# Reshaping a minibinder for an FR47-like protein

The target is an FR47-like protein from Paenibacillus.

Target sequence: MMMESYVCSEVRKPAHVEGILHLATRQHLEKVAEFLAGFSEAAYGVKVEPSSQISAAESAIETGNLYLWLIDGHPVSMANIAHRSPRHARINAVYTPSAFRKKGYATAVVAELCSILISEGLNPMLYADLKNPDANKVYQNIGFVKSGQVADIKFK

Starting binder: MVSPEEVIRRLEEVFGAELELLEARRRRYYTILRARAGDRVLYVFYWNVSREDLIVRVTSNGTVREFLEEEFEAEARQ

Here is the predicted structure of the unmutated complex.
């Protein structure tokens, strides 16, 4: 998989996107498991049952770095802070169910995480699949700038 | 751990191009290689995700190399 690396030093937040950023907590466990299963299929083409993702969801919630975008209390998009390093923080696991796509929710959740990380003195960064033009455009609209390509290869 | 030479051989198959191993540096959880592909230098990072699964990341870009090194060092401290 060919990926573009992106770094954001200045955030452009979307105008007029309803909803609120909320840290995922244990009350969101089943929805997070559903989103992780959806992410697995969307990113890797690996179909898994949401129930098989409960342990992963518990672990992700426990780290305190998994965030949701809520509309009237309902999760509609997800993003995670994978790592904080001396100068950067990697965002991963960006997922929006197909029913909620094209409404700016992915932009909103990622942009709000970027604002938090920049306030901590860190530059957000992420990898995006070159074959996903919608995701690449979303990140560029937020203020992510291309920083170089990387080939990600799995051997068995 | 898979050897640098075996990783280079597999990458030659994937890229359809000849690679010359220039340098290998083994770390506790991953290995970094430098390799020549024609007039380019490639930085190759590899590690096991499981006993059977090997992940390889390749870039010719110095900024991406720095991101990868920084991230691995942050993970090793945790």
């Amino acid at each position: 998989m060919m990926m573009e690396s992106y770094v954001c030093s200045e955030v452009r937040k979307p105008a007029h996107v309803e909803g609120i950023l909320h840290l995922a907590t244990r009350q969101h466990l089943e929805k997070v498991a559903e989103f992780l299963a959806g992410f697995s299929e969307a990113a890797y083409g690996v179909k898994v049952e949401p129930s098989s993702q409960i342990s992963a969801a518990e672990s992700a919630i426990e780290t305190g770095n998994l965030y949701l975008w809520l509309i009237d209390g309902h999760p509609v998009s997800m993003a995670n802070i994978a790592h904080r390093s001396p100068r950067h923080a990697r965002i991963n696991a960006v997922y929006t169910p197909s029913a909620f796509r094209k409404k700016g929710y992915a932009t909103a959740v990622v942009a709000e995480l970027c604002s938090i990380l920049i306030s901590e003195g860190l530059n957000p960064m992420l990898y995006a699949d070159l074959k996903n033009p919608d995701a690449n455009k979303v990140y560029q609209n937020i203020g992510f700038v291309k920083s170089g390509q990387v080939a990600d290869i799995k051997f068995k | 751990m898979v050897s640098p030479e075996e990783v280079i051989r597999r990458l030659e198959e994937v890229f359809g191009a000849e690679l010359e191993l220039l340098e290998a540096r083994r770390r506790r959880y991953y290995t970094i290689l430098r390799a020549r592909a024609g007039d380019r230098v490639l930085y190759v990072f590899y590690w096991n995700v499981s006993r059977e699964d090997l992940i390889v990341r390749v870039t010719s870009n110095g900024t991406v190399r720095e991101f990868l090194e920084e991230e691995f060092e942050a993970e090793a401290r945790q």

Nothing here was measured: every structure and every effect on binding is a computed prediction.

## Mutant 1

Q: Is predicted binding impaired by changing the binder's Val14 to His and Asp53 to Pro?

A: Not at all; it's greatly enhanced, and this mutant becomes the parent for further substitutions. In helix 1, position 14 moves its contact from target Phe155 to Ile153. Loop residue 53 gives up a salt bridge to target Lys154 but rests against both Lys154 and Lys156. Proline may steady the loop leading into strand 4, though neither substitution is tested alone.

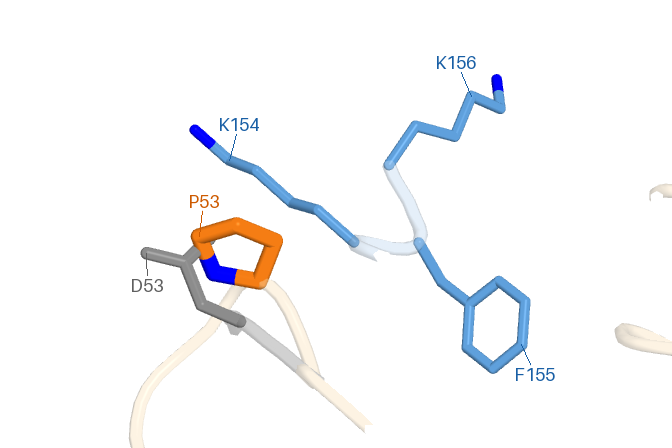
Asp53 to Pro, with the old side chain gray, the new one orange and target Lys154, Phe155 and Lys156 blue. The close-ups each come from a single predicted structure, whose polar contacts are dashed; the discussion ignores those that don't recur across predictions.

## Mutant 2

Q: Plainly, do Val64 to Tyr and Glu75 to Tyr help or harm?

A: They harm predicted binding badly. In helix 2, Val64 lies against target Gly148 and Val150, whereas tyrosine meets Met125 instead, perhaps because the ring is too large for the original spot. Position 75 also loses touch with target His83.

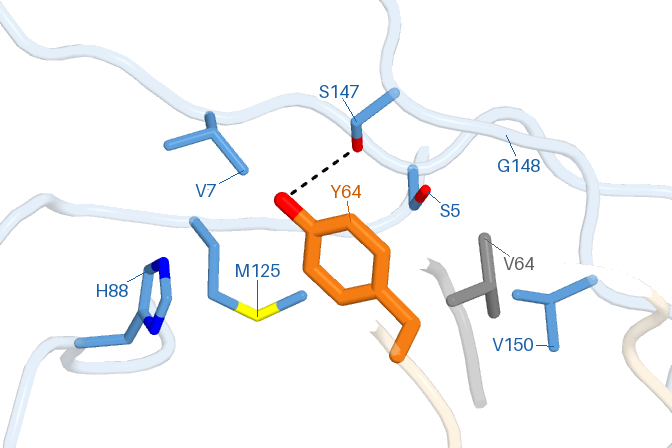
Val64 to Tyr, near target Met125, Gly148 and Val150.

## Mutant 3

Q: How does the mutant with Glu18 to Arg and Arg57 to Lys fare against the parent?

A: It is predicted to fare better and becomes the new parent. On strand 4, Lys57 keeps the salt bridge to target Asp152 without arginine's close approach to target Arg90, which may ease repulsion. Loop residue 18 has no lasting target contact in either form, but could still contribute.

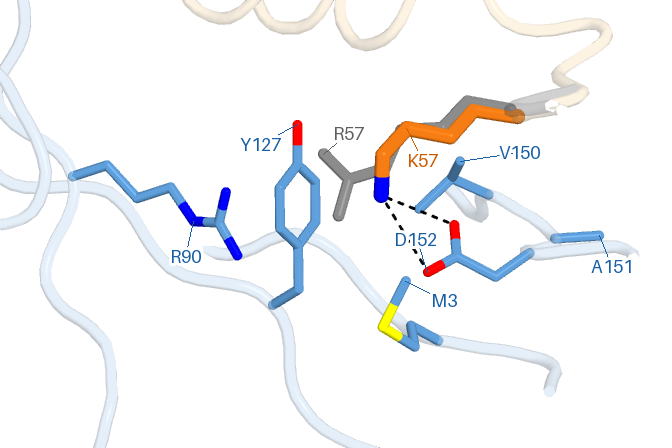
Arg57 to Lys, beside target Arg90 and Asp152.

## Mutant 4

Q: Do Phe67 to Trp and Ala74 to Leu impair predicted binding?

A: Yes, severely. In helix 2, Trp67 retains target Ser5, Val7, His88 and Met125 as neighbours, and Leu74 still meets His83. Tryptophan gains a hydrogen bond to target His88, but binder Glu70 loses its own, and binder Leu68 leaves target Val150. The added bulk may unsettle the helix.

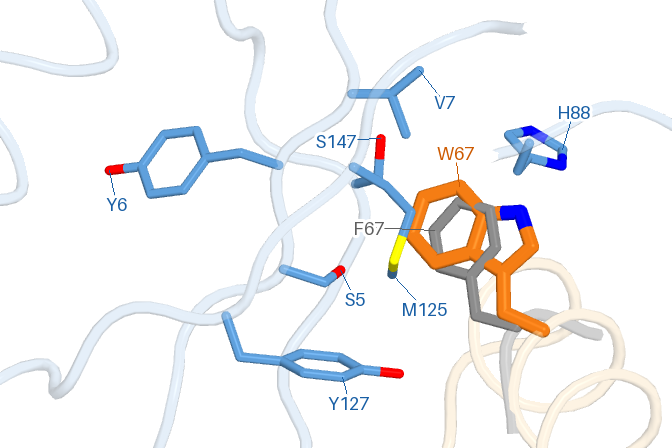
Phe67 to Trp, among target Ser5, Val7, His88 and Met125.

## Mutant 5

Q: Does His14 to Leu help or harm predicted binding?

A: Neither, really, so the parent stays. Leucine keeps the contact with target Ile153 and adds Phe155, but the extra hydrophobic contact brings no evident benefit.

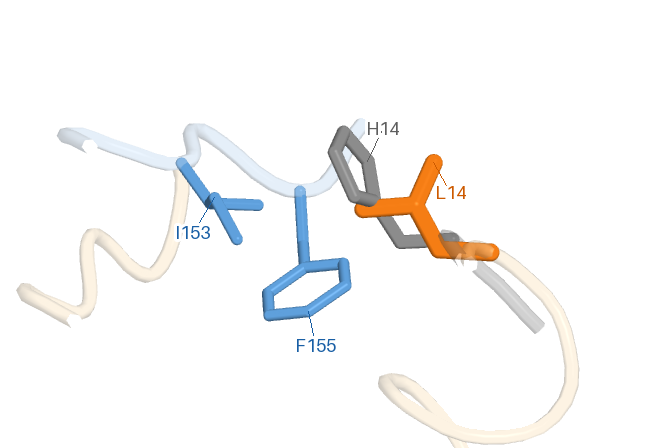
His14 to Leu, beside target Ile153 and Phe155.

## Mutant 6

Q: How does the binder fare with Leu11 to Ala and Lys57 to Leu?

A: Worse than the parent, by prediction. In helix 1, alanine scarcely reaches target Phe155, which Leu11 leans on. Leu57 touches target Val150 and Asp152 but cannot form the salt bridge. Either loss could explain the decline.

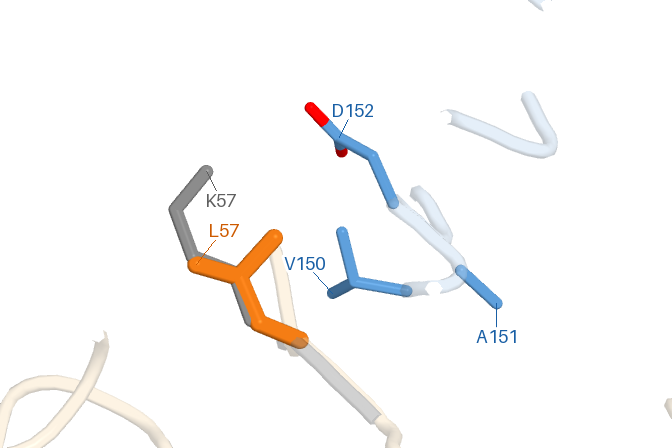
Lys57 to Leu, beside target Val150 and Asp152.

## Mutant 7

Q: Is modelled binding impaired by Leu68 to Phe?

A: Yes, greatly. Both side chains reach from helix 2 to target Val150, so the contacts don't explain the drop. One possibility is that a rigid ring fits this space poorly.

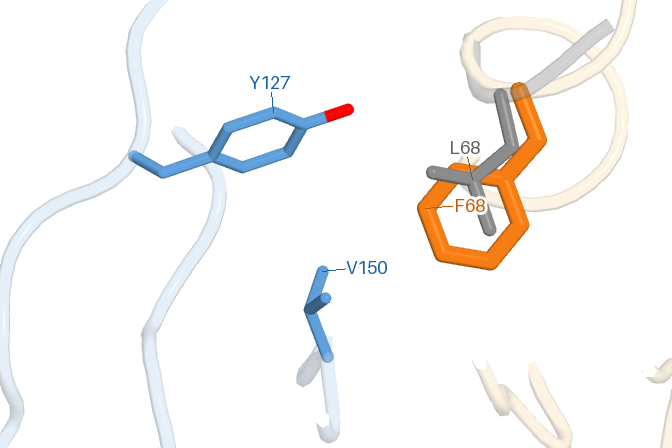
Leu68 to Phe, near target Tyr127 and Val150.

## Mutant 8

Q: Do Arg10 to Phe and Ser50 to Asp help or harm?

A: Neither, according to the prediction, and they are not kept. Phe10 in helix 1 meets target Ile153 as well as Phe155, but binder Leu11 loses its contact with Phe155, so the changes may cancel. Loop residue Asp50 only grazes target Lys156.

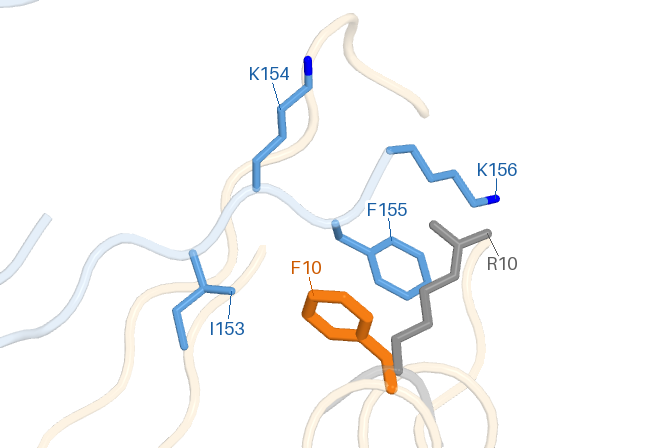
Arg10 to Phe, beside target Ile153 and Phe155.

## Mutant 9

Q: How does the mutant with Val56 to Met and Lys57 to Phe compare with the parent?

A: It is predicted to fare far worse. Met56 preserves the backbone hydrogen bond to target Ile153. Phe57 touches target Met3, Tyr127, Val150 and Asp152, but the salt bridge disappears and the binder shifts on the target. Broader contact apparently does not compensate.

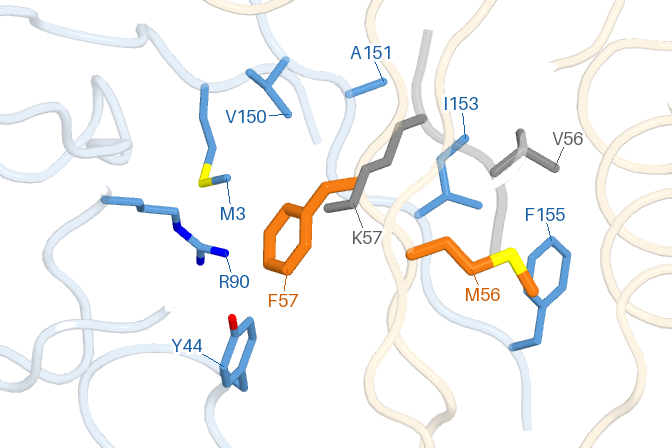
Val56 to Met and Lys57 to Phe, near target Met3, Val150, Ile153 and Phe155.

## Mutant 10

Q: Is predicted binding impaired by Phe15 to Val and Ile55 to Phe?

A: No, it's preserved, and the parent stays. Shortening residue 15 in helix 1 removes its contact with target Ile153, which binder Val56 now touches. On strand 4, Phe55 lies against target Lys154 as isoleucine does.

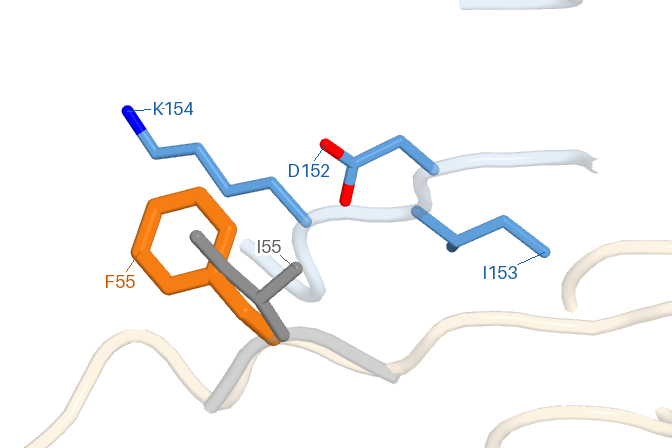
Ile55 to Phe, alongside target Asp152, Ile153 and Lys154.

## Mutant 11

Q: Put simply, do Leu11 to Arg and Glu71 to Met help or harm?

A: They do great harm to predicted binding. In helix 2, Glu71 forms a salt bridge with target Arg90 and a hydrogen bond with Tyr127; methionine makes neither. Arg11 also brings a charge against the target's hydrophobic Ile153 and Phe155, so both substitutions may cost something.

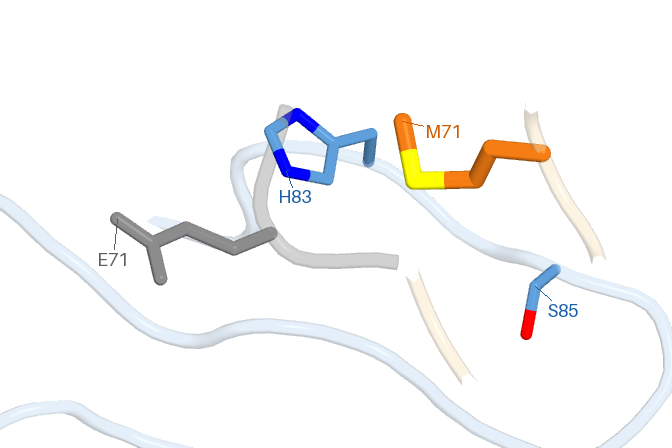
Glu71 to Met near target His83 and Ser85, with the parent overlaid on the new pose.

## Mutant 12

Q: How does the binder fare with His14 to Val and Arg18 to Glu?

A: Its predicted binding is worse. Both substitutions restore starting residues. Val14 still touches target Ile153, and residue 18 still has no stable partner, so their contacts offer little explanation. Elsewhere, binder Leu68 parts from target Val150.

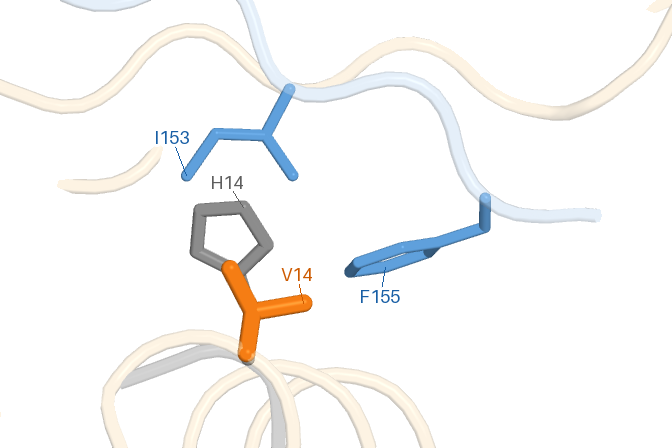
His14 to Val, beside target Ile153 and Phe155.

## Mutant 13

Q: Do Glu70 to Ile and Glu71 to Arg impair predicted binding?

A: Yes, severely. The mutant cannot be placed reliably on the target, so its contacts are unknown. In the parent, Glu70 hydrogen-bonds to target Ser85 and His88, which isoleucine's side chain cannot do. Arg71 would probably also repel target Arg90.

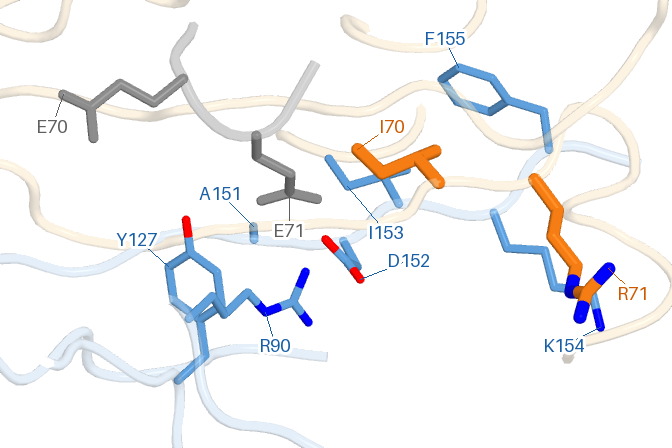
Glu70 to Ile and Glu71 to Arg, overlaid on the parent's pose, with target Arg90 and Tyr127.

## Mutant 14

Q: Do His14 to Ala and Ile55 to Thr help or harm modelled binding?

A: Neither, really, and the parent is retained. Ala14 leaves target Ile153 and only brushes Phe155, while Thr55 stays against target Lys154. Both positions seem to tolerate smaller side chains.

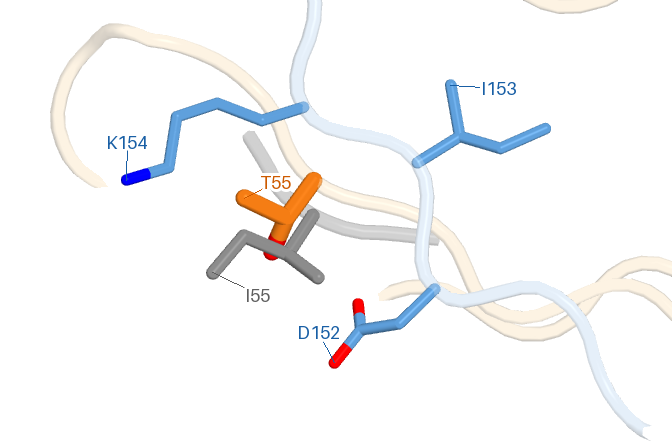
Ile55 to Thr, alongside target Asp152, Ile153 and Lys154.

## Mutant 15

Q: How does the Ile55 to Ser mutant fare against the parent?

A: About equally in the prediction, so it is not carried forward. Even serine maintains contact with target Lys154, suggesting that position 55 has no need for hydrophobic bulk.

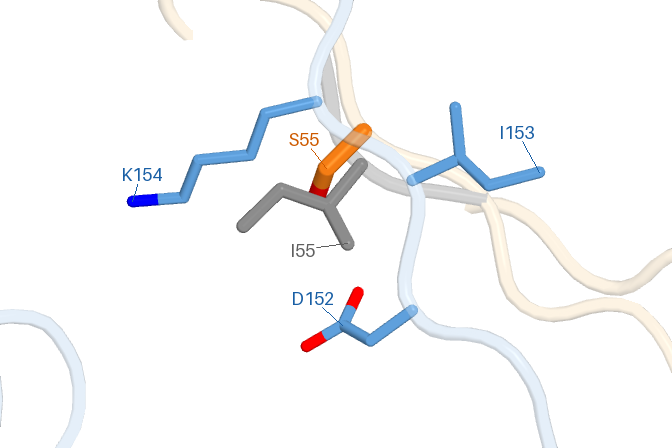
Ile55 to Ser near target Lys154, with the parent overlaid on the new pose.

## Mutant 16

Q: Is predicted binding impaired by Glu70 to Thr and Glu71 to Lys?

A: Yes, greatly. Thr70 touches target His83 and Ser85 but lacks glutamate's hydrogen bonds. Lys71 loses the links to target Arg90 and Tyr127 and hardly reaches His83. This again suggests that the patch favors acidic partners.

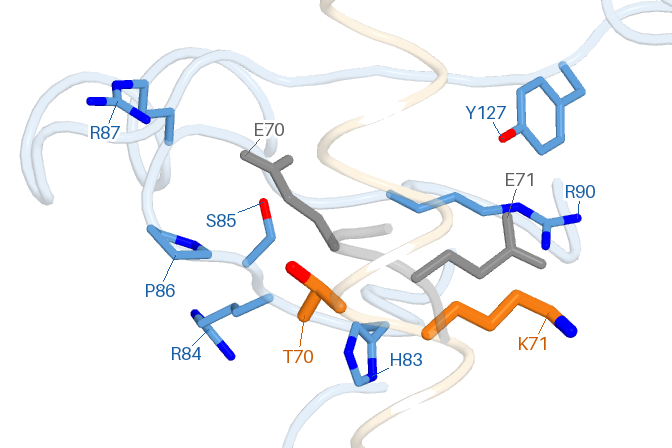
Glu70 to Thr and Glu71 to Lys, near target His83, Ser85, Arg90 and Tyr127.

## Mutant 17

Q: Plainly, does Glu71 to Asp help or harm?

A: It helps predicted binding, and this mutant becomes the parent. Aspartate keeps the salt bridge to target Arg90 and the hydrogen bond to Tyr127, nestles against both, and adds a hydrogen bond to His83. Being one carbon shorter seems to place the same charge more favorably.

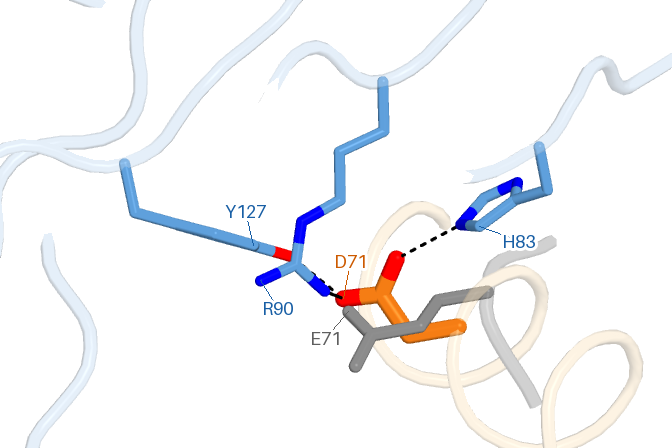
Glu71 to Asp, among target His83, Arg90 and Tyr127.

## Mutant 18

Q: How does the binder fare with Phe67 to Val and Glu70 to His?

A: It is predicted to fare far worse than the parent. Val67 still meets target His88 and Met125 but no longer reaches Ser5 or Val7. His70 rests on target Ser85 and Pro86 without the hydrogen bond to Ser85. Either loss may be responsible.

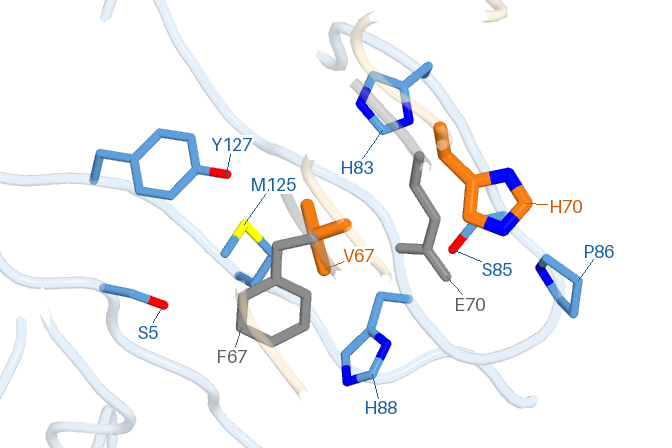
Phe67 to Val and Glu70 to His, near target Ser5, Ser85, Pro86, His88 and Met125.

## What this target wants

The best design is mutant 17, predicted to bind far better than the start. It carries Val14 to His, Glu18 to Arg, Asp53 to Pro, Arg57 to Lys and Glu71 to Asp.

Final binder: MVSPEEVIRRLEEHFGARLELLEARRRRYYTILRARAGDRVLYVFYWNVSREPLIVKVTSNGTVREFLEEDFEAEARQ

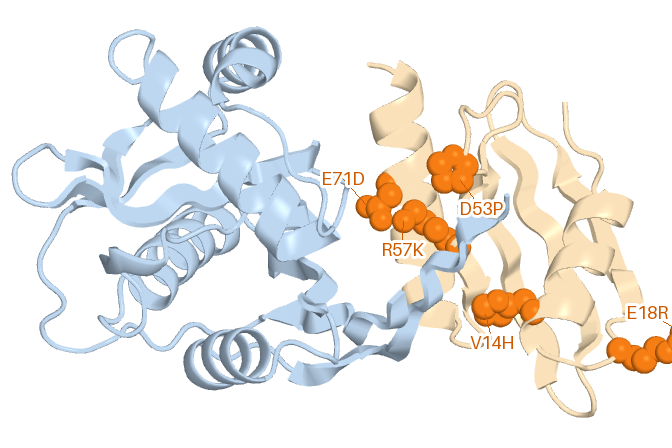
The final complex, with the target pale blue, the binder pale orange and side chains that differ from the start as orange spheres.

The predictions favor a binder whose strand 4 pairs with the target's last strand, with backbone hydrogen bonds from binder Leu54, Val56 and Val58 to target Phe155, Ile153 and Ala151. They favor lysine at 57 facing target Asp152 and leucine at 11 against target Phe155. Pro53 and Arg18 are also worth keeping, although all four preferences rest on paired substitutions. Binder positions 14 and 55 accept varied side chains.

On helix 2, the clearest predicted preferences are an acid at 71, ideally aspartate, for target His83, Arg90 and Tyr127, and leucine rather than phenylalanine at 68 for target Val150. Paired substitutions also support a compact Val64 by target Gly148, Phe67 spanning target Ser5, Val7, His88 and Met125, and Glu70 hydrogen-bonding to target Ser85.

The predictions argue against removing or reversing the binder's charges at 70 and 71, making 57 hydrophobic, resizing Phe67, or putting aromatic rings at 64 and 68.